The starting design was an 84-residue helical minibinder, modelled against an acyl-CoA thioester hydrolase from Chitinimonas.

Target sequence: MTAAPPLTVDVFAMRWGDMDALGHLNNTLYYRFCEEARVNWLARHGWGVALSGGSGPILAASSCQFRQPLVYPCAVRVETFVKQIGNRSFTLAHRLSRDDAPEQTAAEAEAVIVWCDYTSGSALPLPDTLRAQLSGAPA

Starting binder sequence: SKYSNWTPEEYEERMKLHNKYQKIYMKEYLEILIAILEETPDAGEAIRLMQEFNSPENPLPKTEEDYKELLKELKELLKEVEAQ

The binder's long first helix lay across the target's strands, where its His18, Asn19 and Gln22 hydrogen-bonded to the backbone of target Cys64 and Phe66. Farther along, binder Leu33, Ile34 and Leu37 covered a nonpolar patch formed by target Ala60, Val112 and Val114, while binder Glu38 reached the target loop at Asn87 and Arg88. The second helix ran beside target Leu59 to Ser62, and the third met a target helix at Asn27, Thr28 and Tyr31. All structures and changes in binding described here were computed, and none was checked by experiment.

The first candidate changed binder leucine 30 to isoleucine and proline 59 to serine, and predicted binding improved. Leu30 had only grazed the target, whereas Ile30 rested against target Val112, a suitably nonpolar partner. Ser59 gave up the proline's contacts with target Asn27, Thr28 and Tyr31. The new packing may have outweighed that loss, though neither mutation was tested alone. This became the working design.

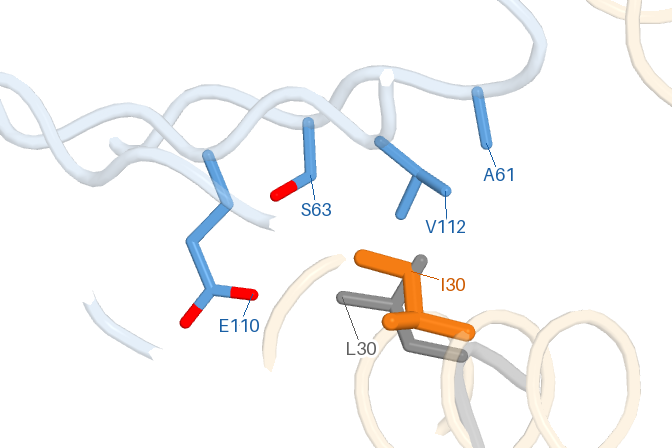
Binder leucine 30 to isoleucine near target Ala61, Glu110 and Val112, with the old side chain gray, the new one orange and target residues blue. Here and below, any dashes link polar atoms that lie close in one sampled model; some don't hold up in repeat predictions, and the text doesn't count them.

Mutating tyrosine 3 to glycine and glutamate 38 to alanine left predicted binding essentially unchanged. Tyr3 had no stable contact in the working design, and Gly3 merely brushed target Leu22. Ala38 lost the hydrogen bond to the backbone of target Asn87, while binder Asp42 gained one to target Ser122, perhaps compensating. The pair was not kept.

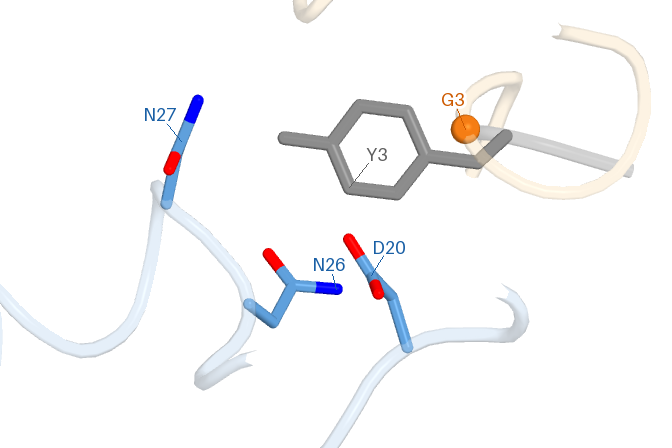
Binder tyrosine 3 to glycine, near target Asp20, Asn26 and Asn27.

With isoleucine 30 changed to histidine and proline 41 to tyrosine, predicted affinity fell. His30 touched more of the target, adding Ser62 and Glu110, but placed a polar ring against nonpolar Val112. Tyr41 kept the backbone hydrogen bond with target Ala123 and lost the proline's packing against target Arg88. Either mutation could have been responsible, and both were dropped.

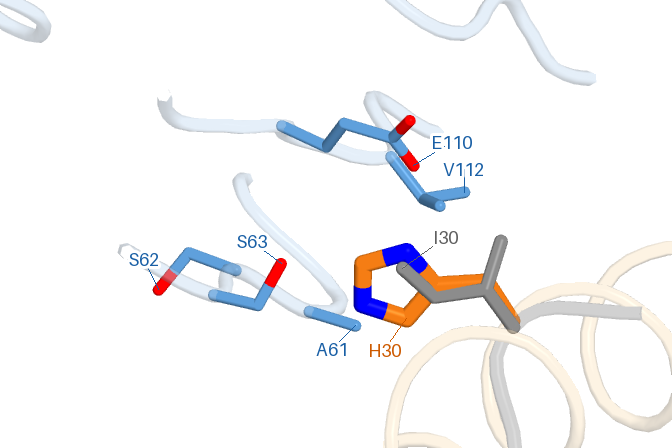
Binder isoleucine 30 to histidine, beside target Ser62, Glu110 and Val112.

Leucine 37 to glutamate, made alone, was strongly disfavored by the calculation. The leucine had covered target Val114 and hydrogen-bonded through its backbone to target Arg88. Glutamate bonded to target Ser89 instead, and the binder shifted on the target. A charged group was probably too costly to bury on this nonpolar patch, so leucine stayed.

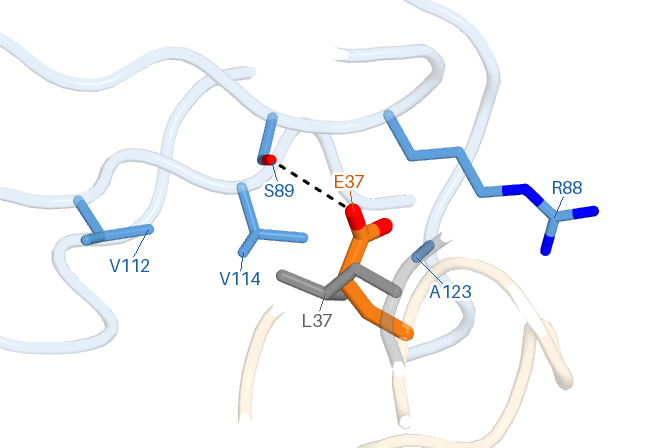
Binder leucine 37 to glutamate, among target Arg88, Ser89 and Val114.

The next candidate combined asparagine 19 to aspartate with leucine 37 to alanine, and came out far behind in the prediction. Asp19 lost the asparagine's hydrogen bonds with target Gln65 and Phe66. Unlike an amide, a carboxylate cannot donate a hydrogen bond to a backbone carbonyl. Ala37 retained the leucine's contacts, although binder Leu33 slipped off target Val112. The contacts cast more suspicion on Asp19 without isolating it, and neither mutation was retained.

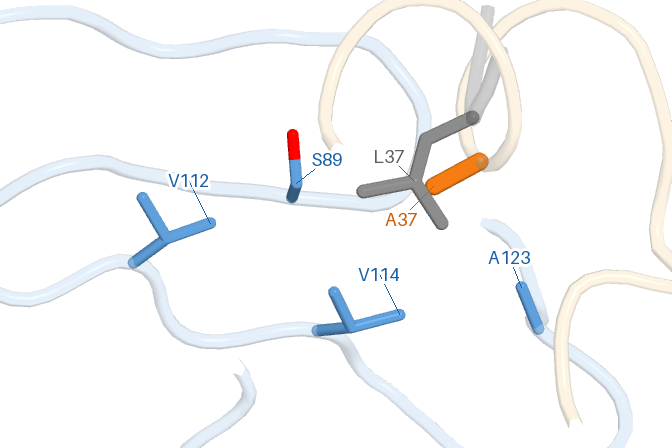
Binder leucine 37 to alanine, near target Val112 and Val114.

Changing proline 8 to leucine and tyrosine 11 to arginine sharply reduced predicted binding. Pro8 had made no lasting contact, while Tyr11 had hydrogen-bonded to target Asn27. The mutated binder could not be placed reliably, so there were no trustworthy contacts to explain the result. The pair was discarded.

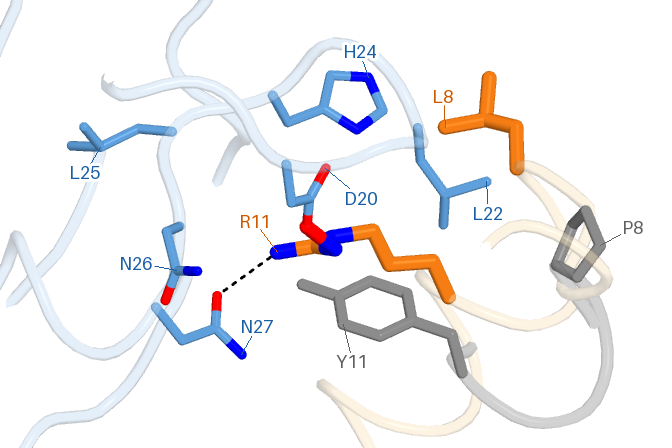
Binder tyrosine 11 to arginine and proline 8 to leucine, near target Leu22, His24 and Asn27.

For lysine 23 to glutamate together with leucine 37 to valine, predicted affinity rose. Glu23 hydrogen-bonded to target Gln65, which the lysine had hardly reached. Val37 preserved the leucine's contacts and added packing against target Arg88, and neighboring binder Glu38 gained hydrogen bonds with that arginine. A shorter, still nonpolar side chain may have let the helix settle closer to the loop, though the credit could not be divided. Both mutations entered the working design.

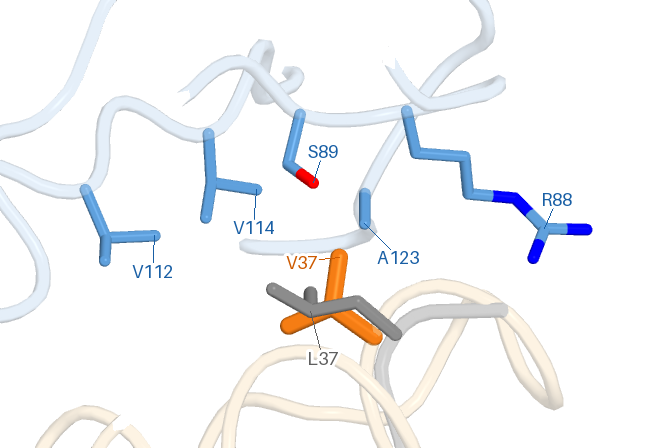
Binder leucine 37 to valine, beside target Arg88 and Val114.

Glutamine 51 to phenylalanine reduced predicted binding. The glutamine had hydrogen-bonded to the backbone of target Leu59, whereas the phenyl ring, which has no polar group, found no stable contact. Losing that bond probably contributed, and glutamine was retained.

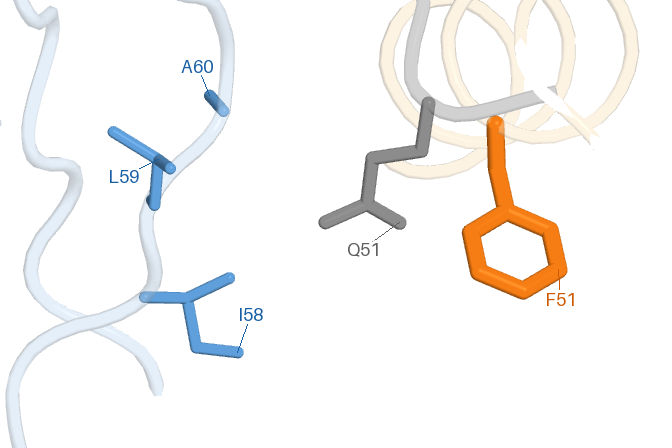
Binder glutamine 51 to phenylalanine, near target Ile58, Leu59 and Ala60.

Threonine 7 to isoleucine made no appreciable difference to the prediction. In this binder loop, threonine had skimmed target Leu22, and isoleucine leaned on target His24. The added peripheral contact apparently counted for little, and the working design stayed as it was.

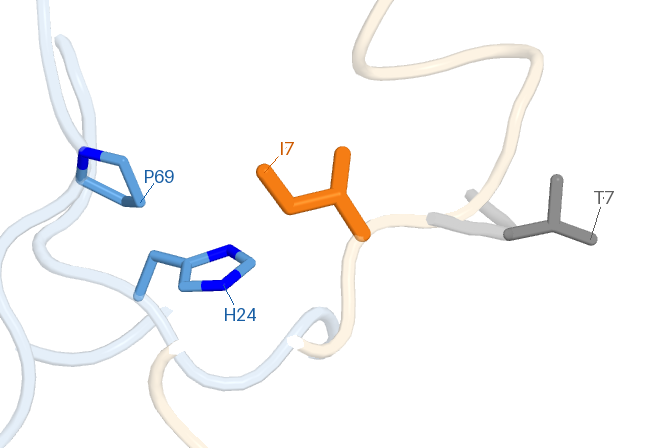
Binder threonine 7 to isoleucine near target His24 and Pro69, with the old binder laid onto the new pose.

A candidate carrying isoleucine 34 to valine and glutamate 38 to lysine was disfavored by the calculation. The shorter Val34 no longer packed against target Val112. Lys38 lost the glutamate's hydrogen bonds with target Asn87, Arg88 and Ser89. Since alanine had been tolerated here in an earlier pair, any harm from lysine may have reflected its positive charge beside target Arg88 as well as the missing bonds. Neither mutation was kept.

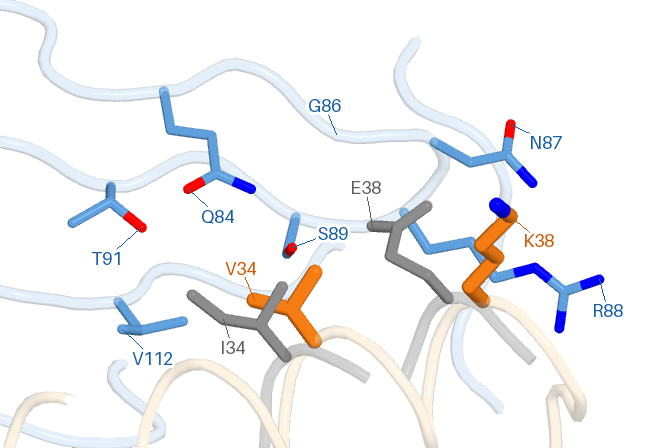
Binder glutamate 38 to lysine and isoleucine 34 to valine, near target Asn87, Arg88, Ser89 and Val112.

Predicted affinity fell when histidine 18 became phenylalanine and isoleucine 34 became aspartate. Phe18 still lay against target Phe66 but could not make the histidine's hydrogen bond to the backbone of target Cys64. Asp34 replaced nonpolar packing on target Val112 with a charge that made only glancing contact. Both were plausible costs, and the pair was set aside.

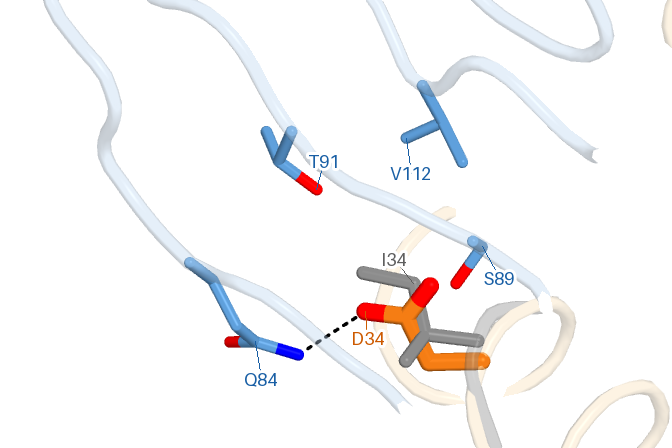
Binder isoleucine 34 to aspartate, near target Ser89, Thr91 and Val112.

Isoleucine 30 to valine with proline 41 to glutamate left predicted binding about level. Val30 still packed against target Val112, though binder Ile34 lost its contact there. Glu41 preserved the bond with target Ala123, which joins two backbones and needs no particular side chain. The working design was unaltered.

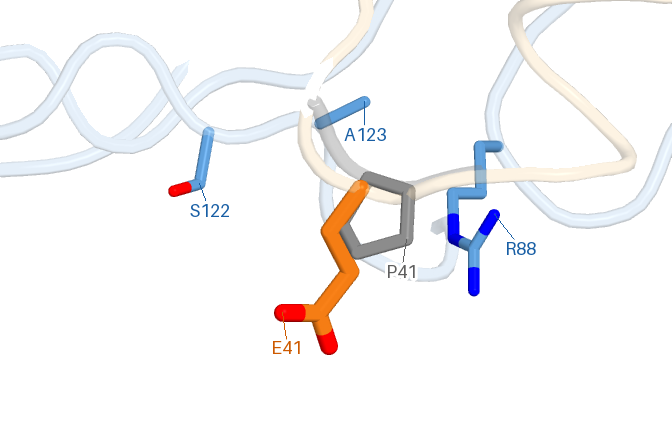
Binder proline 41 to glutamate, near target Arg88, Ser122 and Ala123.

Proline 61 to leucine, in the third helix, came out ahead in the prediction. Neither residue made steady contact with the target, but nearby binder residues gained some: Pro56 met target Thr28, Ser59 hydrogen-bonded to target Asn27, and Leu60 packed against that same asparagine. Binder Tyr11 and Glu23 meanwhile lost their hydrogen bonds. Removing proline's backbone constraint may have allowed this helix to sit better. The mutation was carried into the working design.

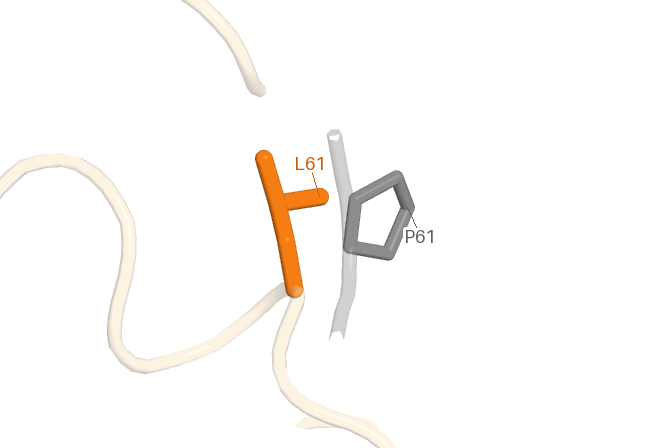
Binder proline 61 to leucine, with no target residue close enough to be drawn.

Leucine 60 to glycine lowered predicted affinity. The packing against target Asn27 disappeared, and binder Ser59 traded its hydrogen bond with Asn27 for one with target Tyr31. Glycine offers no side chain to pack and tends to loosen helices, either of which could explain the decline. Leucine remained.

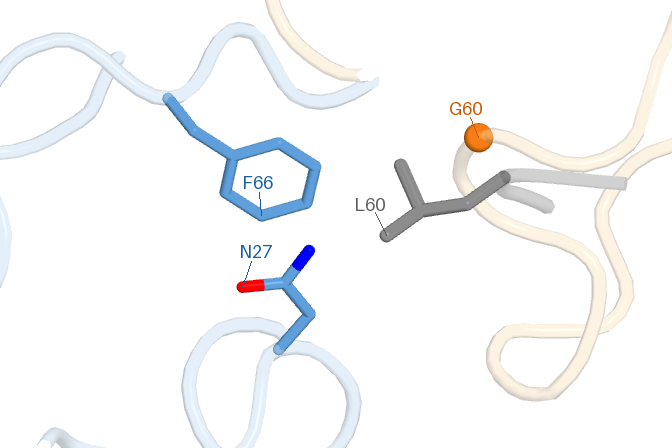
Binder leucine 60 to glycine, near target Asn27 and Phe66.

Glutamate 23 to phenylalanine plus leucine 60 to tryptophan was heavily disfavored by the calculation. Phe23, like the glutamate at this stage, only grazed target Gln65. Trp60 reached target Phe66 as well as Asn27, but binder Ser59 lost its bond to Asn27. Crowding by the large ring was possible, although the contacts did not account for so large a drop. Both mutations were rejected.

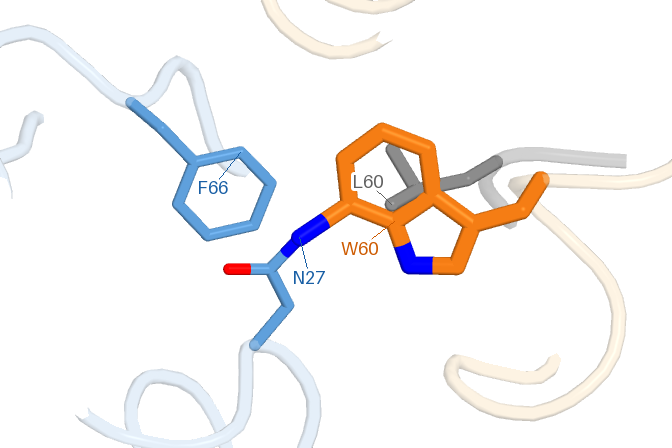
Binder leucine 60 to tryptophan, beside target Asn27 and Phe66.

With glutamate 38 changed to lysine and glutamine 51 to tryptophan, predicted binding was reduced. Lys38 kept only its own backbone's hydrogen bond to target Arg88. Trp51 still bonded to the backbone of target Leu59 but lost the packing against target Ala60, and binder Ile34 and Ile47 also shed nonpolar contacts. Lysine at 38 was again suspect, though never tested alone, and the pair was not adopted.

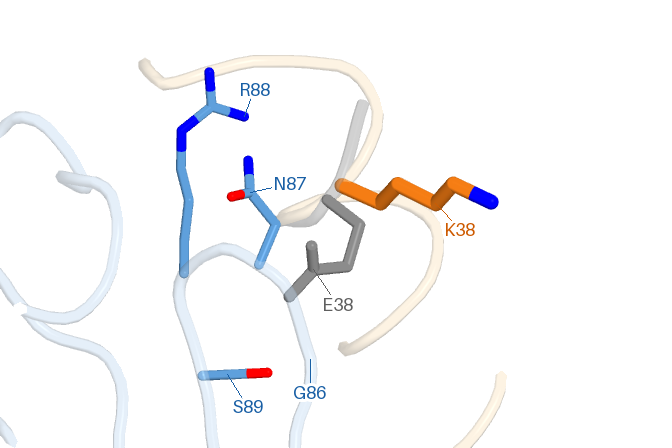
Binder glutamate 38 to lysine, near target Gly86, Asn87, Arg88 and Ser89.

The best design overall therefore carried five mutations: lysine 23 to glutamate, leucine 30 to isoleucine, leucine 37 to valine, proline 59 to serine and proline 61 to leucine. It came out far ahead of the start in the prediction, with a confidently modelled interface.

Final binder sequence: SKYSNWTPEEYEERMKLHNKYQEIYMKEYIEILIAIVEETPDAGEAIRLMQEFNSPENSLLKTEEDYKELLKELKELLKEVEAQ

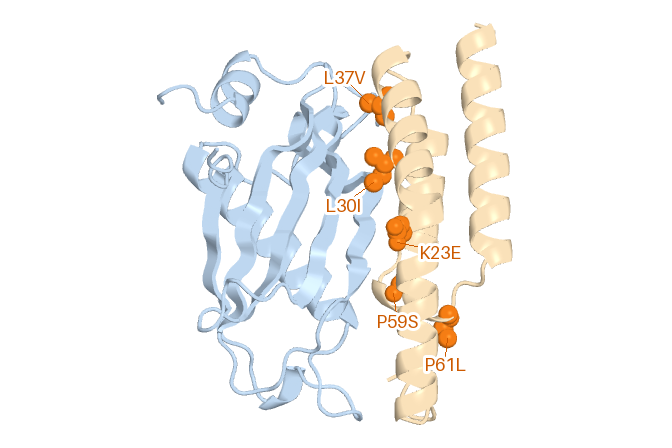
The final complex, with the target pale blue, the binder pale orange and side chains that differ from the start shown as orange spheres.

Against this target, the predictions favored aliphatic side chains over target Ala60, Val112 and Val114: isoleucine or valine at binder position 30, leucine at 33, isoleucine at 34 and 47, and valine at 37. Along the target's exposed strand backbone, they favored keeping hydrogen-bonding side chains, with binder His18, Asn19 and Gln22 facing target Cys64 and Phe66, and binder Gln51 facing target Leu59. Binder Glu38 suited the target's Arg88 loop, while binder Ser59 and a medium-sized Leu60 fitted target Asn27 once proline 61 was replaced.

The clearest things to avoid, according to the calculation, were glutamate at binder position 37, phenylalanine at 51 and glycine at 60. Paired mutations gave less certain warnings against aspartate at 19 or 34, histidine at 30, lysine at 38, tryptophan at 60, and changing Pro8 and Tyr11 together. Touching more target residues did not by itself improve predicted binding, which seemed to depend on matching each side chain's size and polarity to the surface beneath it.